A helix lying beside a β-strand asks two kinds of chemistry of a binder. At this site on a Streptomyces alkylmercury lyase, the helix offered mostly small and aliphatic side chains, while the strand offered backbone groups and a mix of valines and charged residues. A nanobody (VHH) had to cover the greasy patches without leaving the polar groups stranded.

The target sequence was: MNQPETTTRITVLTVPGCPNAPLVRVRIATALAGRTVPVDRVEVPDEEEAVRRGMNGSPAVLVNGTDPFAEPGVRPSLSCRLYRHADGTTDGAPTVADLRRALAASGPAGTPGEG

The starting nanobody was: QVQLQESGGGLVQPGSSLRLSCAASGFTFSKDLMHWVRQAPGKGPEWVSIISPKGDESNYATSVKGRFSISRDNPSKTLYLQMNSLRPEDSAVYYCAREPEGFITYTGPAYNLDYRGQGTQVTVSS

Predicted starting complex, target first:
Amino acid sequence: MNQPETTTRITVLTVPGCPNAPLVRVRIATALAGRTVPVDRVEVPDEEEAVRRGMNGSPAVLVNGTDPFAEPGVRPSLSCRLYRHADGTTDGAPTVADLRRALAASGPAGTPGEG
Amino acid sequence: QVQLQESGGGLVQPGSSLRLSCAASGFTFSKDLMHWVRQAPGKGPEWVSIISPKGDESNYATSVKGRFSISRDNPSKTLYLQMNSLRPEDSAVYYCAREPEGFITYTGPAYNLDYRGQGTQVTVSS
Repeated sequence: MNQPETTTRITVLTVPGCPNAPLVRVRIATALAGRTVPVDRVEVPDEEEAVRRGMNGSPAVLVNGTDPFAEPGVRPSLSCRLYRHADGTTDGAPTVADLRRALAASGPAGTPGEG
Repeated sequence: QVQLQESGGGLVQPGSSLRLSCAASGFTFSKDLMHWVRQAPGKGPEWVSIISPKGDESNYATSVKGRFSISRDNPSKTLYLQMNSLRPEDSAVYYCAREPEGFITYTGPAYNLDYRGQGTQVTVSS
């Protein structure tokens, strides 16, 4: 059987020396607590690679190759990325809750049972 | 040669506090994320906490959040876990583990982390 609905992969894209790389790593580890999910970490050194990889500012988190936090009109860049949270705060990474939601939305077919 | 040595465990009553230490050597401690993981008898490893290289970001498993506090002292290459309001279900062998630079794969309950020490036993019973 094809495995896309049971296989999730995370890719973390950062510029070299990204000051928010530790923050995003802490939150991903927390969001994944006890789950088996491959996480690749990729350094993106220039704008050509940012375009090729789809890094919309650093750090970026891709779920199965797609940035679930991208807003309309955002373009790949090496810039420092800020994430606005539901409680009105901002910082350099998605929240644990937002990461879990993105994983559920992109993950296995088990979520369609809501209907 | 990477070495991690845990200490500070013991037999305590419920509601007590303990502070675990993890002495590190053989790697650049200040560049690695560090974790605490525990393993109770008959269970698989359970992730407990993580702390960033500078110590300014941390997080916890929901079962311990609000009771446990992770910290580090980079000059002395020592990781700490302050455990307050201990419960019988906290009884386990506690290990520190490092998350080195480069590619990692989070697999299984305790992640694919680098364990080197013998752990330290925490037993909470009346």

Structures and outcomes alike were computed rather than measured, with each swap judged by how a structure prediction model rated the interface. Numbering is sequential along each chain and follows no antibody scheme. Each round began from the best design so far, the incumbent.

The first round tried L33V/E57V. The binder's Leu33, in CDR1, lay against target Arg25, and its Glu57, in CDR2, against target Leu23. Predicted affinity fell, and the starting design stayed. The model found no convincing arrangement for the complex, so there were no new contacts to read. Valine may have been too short to reach the helix, but neither swap could be blamed separately.

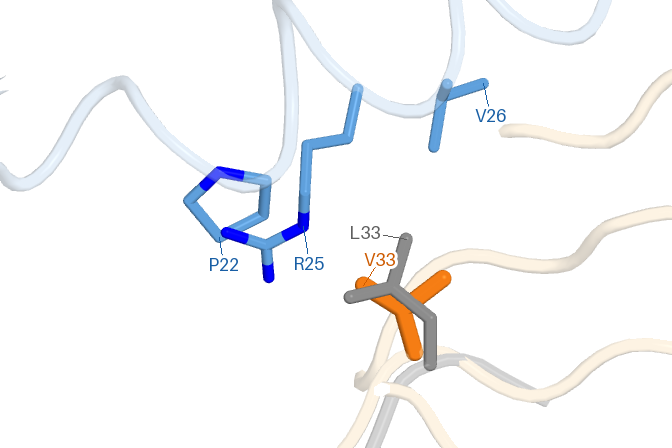
L33V is shown near target Pro22, Arg25 and Val26, with the old side chain gray, the new one orange and the target's residues blue. Only one of the repeated predictions is pictured each time, with dashes for its possible hydrogen bonds; some don't hold up in repeat predictions, and the text doesn't count them.

Round two made E99Y/Y106I in CDR3. Binder Glu99 formed salt bridges with target Arg25 and Arg41. Binder Tyr106 rested on target Ala29, Leu32 and Val39, and its backbone hydrogen-bonded to that of Val37. The pair was predicted to weaken binding and was dropped. Again the nanobody could not be placed reliably. A complementary charge and a broad ring had gone together, and either loss might have mattered.

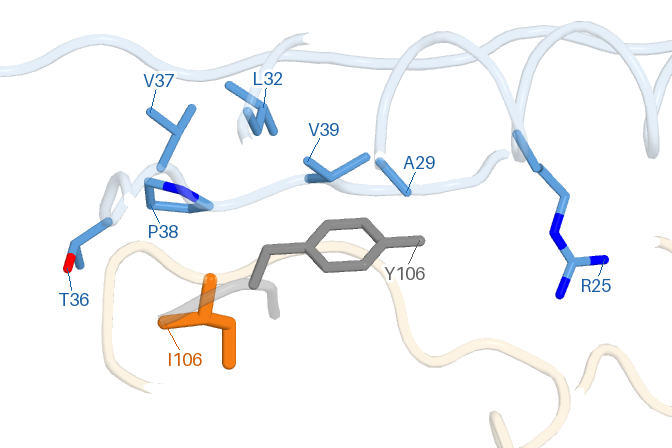
Y106I is shown with the variant laid onto the earlier pose, near target Ala29, Leu32, Val37 and Val39.

Y106N then changed only that tyrosine, where it covered target Ala29, Leu32 and Val39 between helix and strand. Predicted affinity fell, leaving the incumbent in place. No trustworthy pose emerged, but a small polar amide would plausibly make a poor substitute for an aromatic ring on such a nonpolar patch.

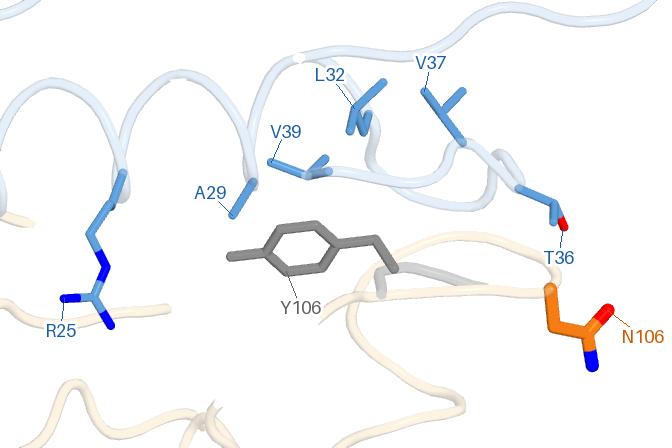
Y106N is overlaid on the earlier pose, beside target Ala29, Leu32 and Val39.

Y106D put a carboxylate in place of the same ring, facing the same target residues. This too was predicted to weaken binding, and it was discarded without yielding a dependable pose. Burying a charge is costly, but since neutral asparagine had also lost, the simpler inference was that both lacked the tyrosine's nonpolar surface.

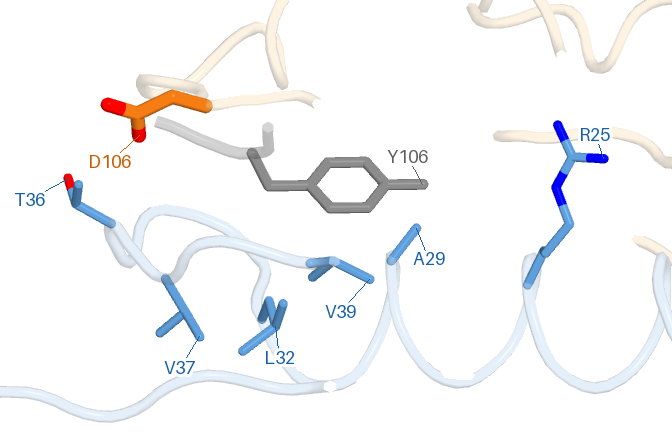
Y106D is superposed on the earlier pose, with target Ala29, Leu32 and Val39 nearby.

Round five tested L33F, replacing the CDR1 leucine that touched target Arg25. Predicted affinity rose, and the variant became the incumbent. Phe33 kept the contact with Arg25 and extended to target Pro22 and Val26. Binder Glu57 also picked up Pro22 and Val26, while binder Pro53 lost Pro22. The larger, flatter side chain probably helped by spanning neighboring turns of the helix, a reading consistent with the earlier loss of the pair containing L33V.

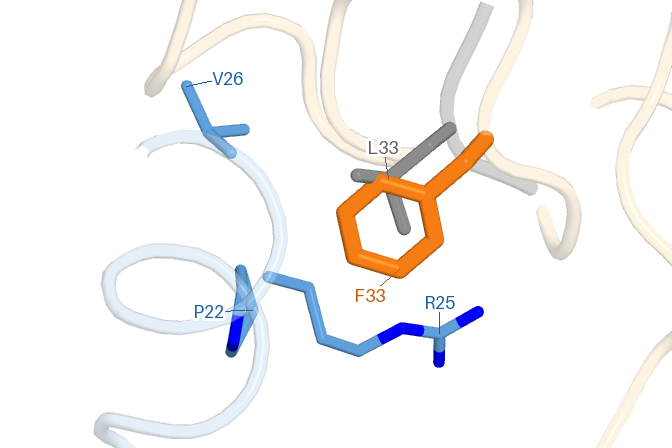
L33F is shown with target Pro22, Arg25 and Val26.

Next came N59T in CDR2. In the incumbent, binder Asn59 both touched target Thr30 and hydrogen-bonded to it. Predicted affinity fell sharply, so asparagine stayed. The variant's placement was too uncertain to interpret. Threonine is also polar, but it branches early and holds its hydroxyl closer to the backbone, so it may have been unable to reproduce the amide's reach and geometry.

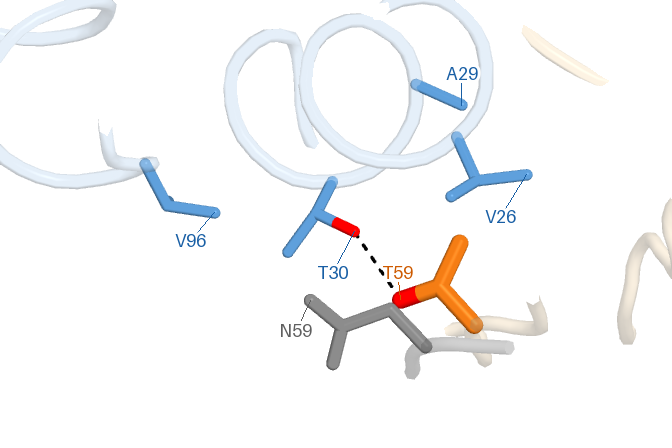
N59T is shown among target Val26, Ala29, Thr30 and Val96.

G108L added a side chain at a CDR3 glycine that had no persistent contact with the target. The swap was predicted to strengthen binding and was carried forward. Leu108 made no persistent contact at this stage either, so the contacts did not explain the gain. Leucine might have narrowed the range of shapes open to the loop, but that was conjecture.

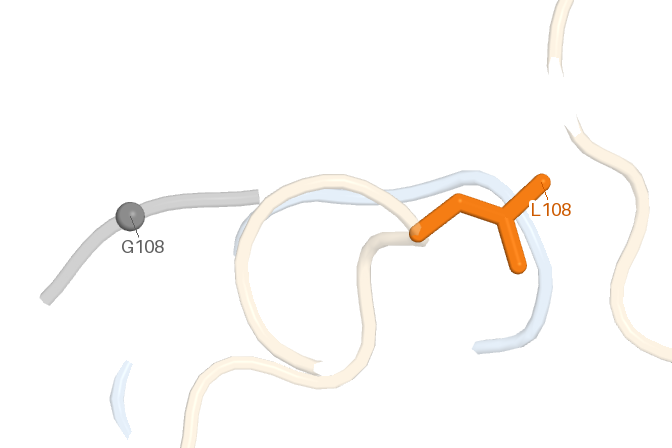
G108L is shown with the old binder laid onto the new pose and no target residue close enough to draw.

Round eight, I104G, removed a CDR3 side chain that leaned on target Arg41, at a residue whose backbone hydrogen-bonded to that of target Val39. Predicted affinity rose, and the glycine was kept. Gly104 now paired with the backbone of Arg41 instead. Around it, binder Phe103 gained contacts with target Arg41 and Val42, and binder Tyr106 reached Arg41. Losing a bulky, branched residue apparently let the loop settle differently along the strand, with its aromatic neighbors supplying the packing.

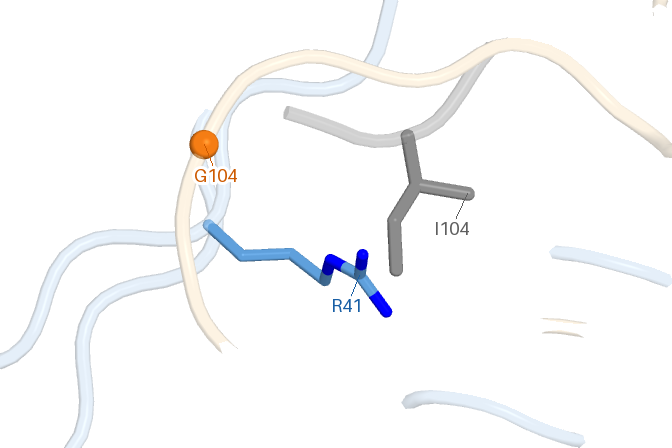
I104G is shown beside target Arg41, with the old binder laid onto the new pose.

E57L/P109G followed. Binder Glu57 by then lay on target Leu23 and Val26, while Pro109 in CDR3 had no lasting partner. Together the swaps were predicted to strengthen binding, and both entered the incumbent. Leu57 sat on target Pro22 and Leu23, and Gly109 only grazed target Gly34, Arg35 and Thr36. Its neighbors did more: binder Leu108 gained a backbone hydrogen bond with target Val37 and a contact with Val39, and binder Ala110 paired with the backbone of target Gly34. Binder Asn59 lost its hydrogen bond to Thr30, suggesting that this bond alone had not explained the N59T result. Leucine plausibly suited the nonpolar helix better than glutamate, and glycine may have freed the loop to approach the target, but the credit could not be divided.

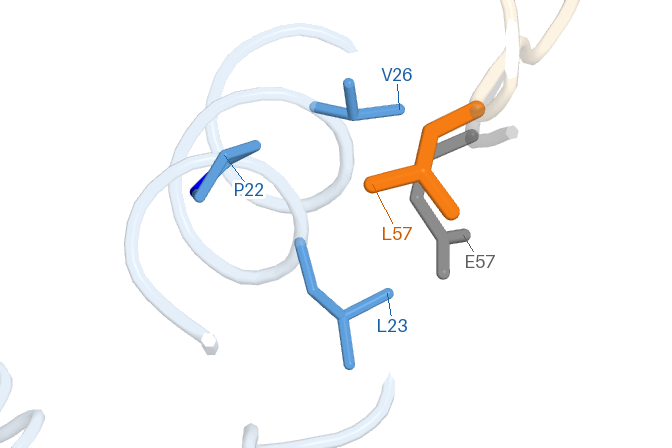
E57L is shown with target Pro22, Leu23 and Val26.

L57Y enlarged the newly installed leucine that covered target Pro22 and Leu23. Predicted affinity was essentially unchanged, and Leu57 remained. Tyrosine kept those contacts and added target Val26. The position seemed to accept either large side chain, with no evident reward for the extra coverage.

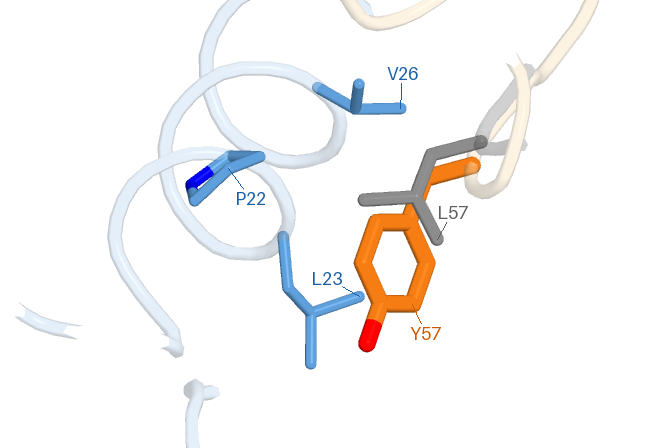
L57Y is shown against target Pro22, Leu23 and Val26.

Round eleven tried S52L, at a CDR2 serine that only brushed target Pro22 and Val26. The swap was predicted to weaken binding greatly and was rejected. Leu52 did make fuller contact with both residues, binder Leu57 shifted from Pro22 to Val26, and binder Asn59 regained its hydrogen bond to Thr30. However, the binder's Trp47 and Ala110 both stopped packing against target Gly34. The likely trouble was crowding, with leucine wedging into a space suited to serine and disturbing the fit farther along the helix.

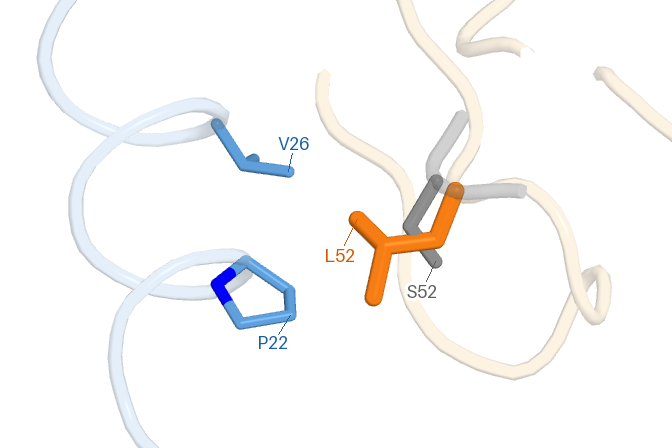
S52L is shown next to target Pro22 and Val26.

F103L/T105I altered the stretch of CDR3 along the strand. Binder Phe103 lay across target Arg41, Val42 and Glu43, and binder Thr105 hydrogen-bonded to target Asp40. Predicted affinity held about level, so the incumbent stood. Leu103 retained only Glu43, and Ile105 touched Asp40 without the hydrogen bond. Target Arg41 lost its salt bridge to binder Glu99 but gained a hydrogen bond to the backbone of binder Gly104. That bond may have compensated, or this stretch may have relied more on its backbone than on these side chains.

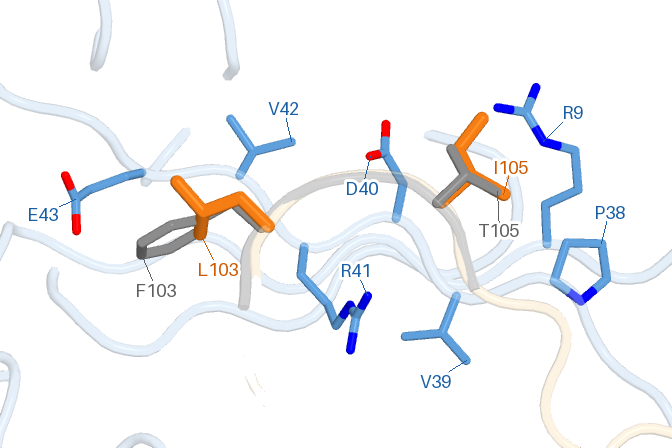
F103L/T105I is shown along target Asp40, Arg41, Val42 and Glu43.

Round thirteen made E101Y/T105I, again replacing the threonine bonded to target Asp40, this time along with a CDR3 glutamate that skimmed target Arg25. There was a steep fall in predicted affinity, and neither swap was kept. Tyr101 hardly engaged Arg25, and Ile105 again touched Asp40. Binder Asn59 recovered its bond to Thr30, but binder Glu99 lost its bridge to Arg41 and binder Ala110 its packing against Gly34. Because T105I had been tolerated in the previous pair, suspicion fell on E101Y, perhaps through the loss of negative charge near the target's arginines. It was never tested alone, however, and the contacts did little to explain so large a drop.

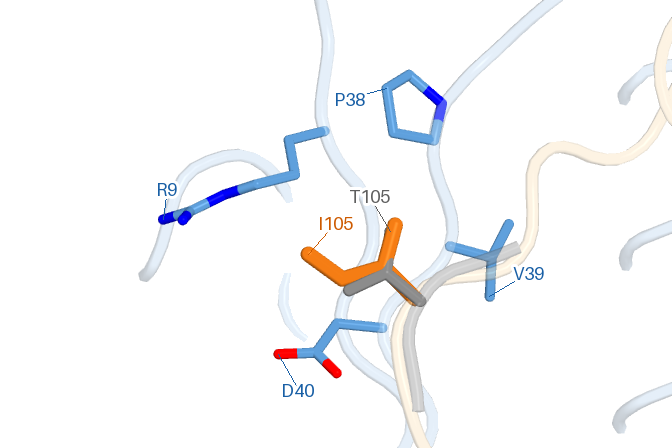
T105I is shown near target Arg9, Pro38, Val39 and Asp40.

E99W/F103S replaced the binder glutamate that bridged target Arg25 and Arg41, and the phenylalanine that covered Arg41, Val42 and Glu43. The combination was predicted to weaken binding and was set aside. Trp99 lay against target Arg25 and Val39, while Ser103 made only glancing contact with Arg41 and Glu43. The backbone of binder Glu101 picked up both arginines, and binder Ile50 reached target Ala29. Meanwhile Arg41 lost its hydrogen bond to binder Pro100 and its contact with binder Tyr106, and binder Ala110 lost its backbone bond to Gly34. As with E99Y, an aromatic residue may have been a poor exchange for the charge, though both times another swap clouded the reading.

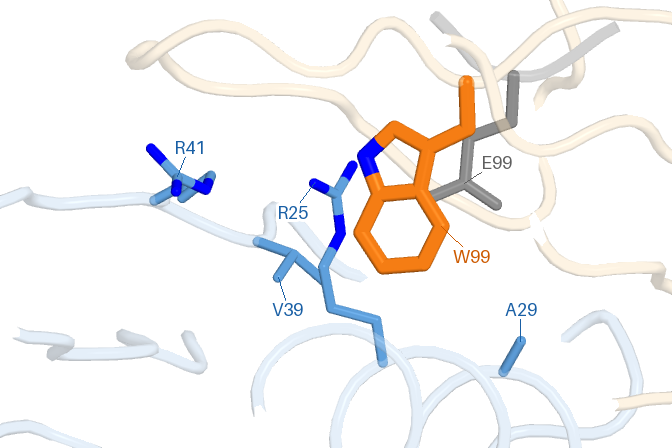
E99W is shown among target Arg25, Ala29, Val39 and Arg41.

T107I changed a CDR3 threonine in light contact with target Thr36, Val37 and Pro38. Predicted affinity scarcely moved, and threonine was retained. Ile107 settled against Pro38, but this contact was probably too peripheral to matter much.

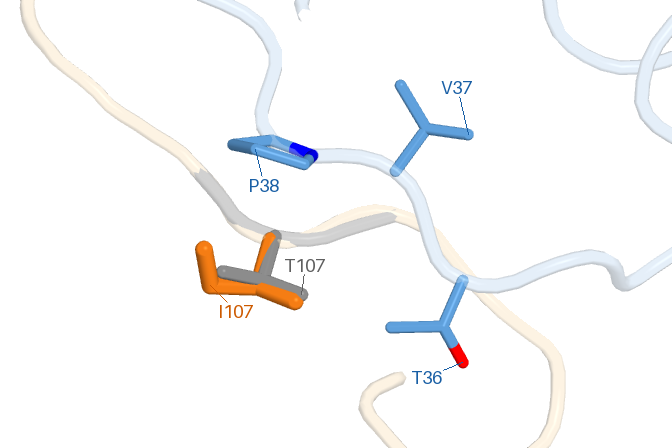
T107I is shown beside target Thr36, Val37 and Pro38.

The best design overall was therefore the incumbent from round nine, carrying L33F/E57L/I104G/G108L/P109G. Its predicted affinity was far above that of the start, and its interface was modelled with confidence.

Its sequence was: QVQLQESGGGLVQPGSSLRLSCAASGFTFSKDFMHWVRQAPGKGPEWVSIISPKGDLSNYATSVKGRFSISRDNPSKTLYLQMNSLRPEDSAVYYCAREPEGFGTYTLGAYNLDYRGQGTQVTVSS

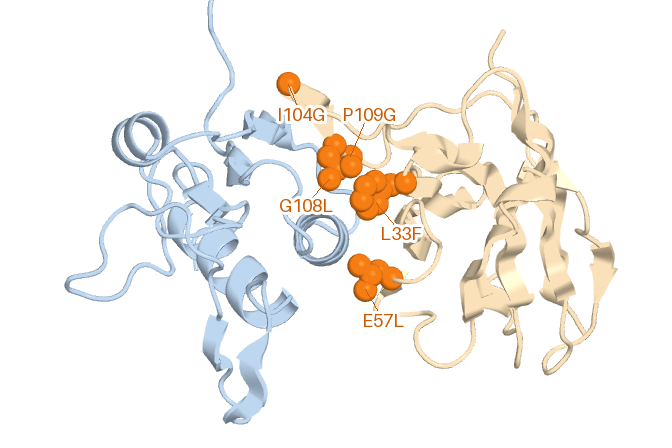
The whole final complex is shown with the target pale blue, the binder pale orange and the side chains that differ from the start as orange spheres.

On the target's helix, the predictions favored broad nonpolar cover: an aromatic ring at binder position 33 over Pro22, Arg25 and Val26, and leucine or tyrosine at 57 over Pro22 and Leu23. They also favored keeping the binder's small Ser52, and its Asn59 against target Thr30. Binder Ile50 and framework Trp47 completed this face, though neither was varied.

Along the strand, the predictions favored a CDR3 able to pair backbone with backbone, with glycine at 104 and, as part of a double swap, at 109. In the best design, binder Gly104, Tyr106, Leu108 and Ala110 bonded to target Arg41, Val39, Val37 and Gly34, respectively. Leu108 had taken over the target's Ala29, Leu32 and Val39 patch from Tyr106, suggesting that this patch wanted a large hydrophobic side chain, whichever position supplied it. Acidic residues at binder 99 and 101, near target Arg25 and Arg41, looked worth keeping, on the evidence of paired swaps only, while 103, 105 and 107 tolerated some aliphatic replacements. The changes to avoid, by these predictions, were a small polar residue over the hydrophobic patch, threonine at 59, added bulk at 52, and probably aromatics in place of those CDR3 glutamates.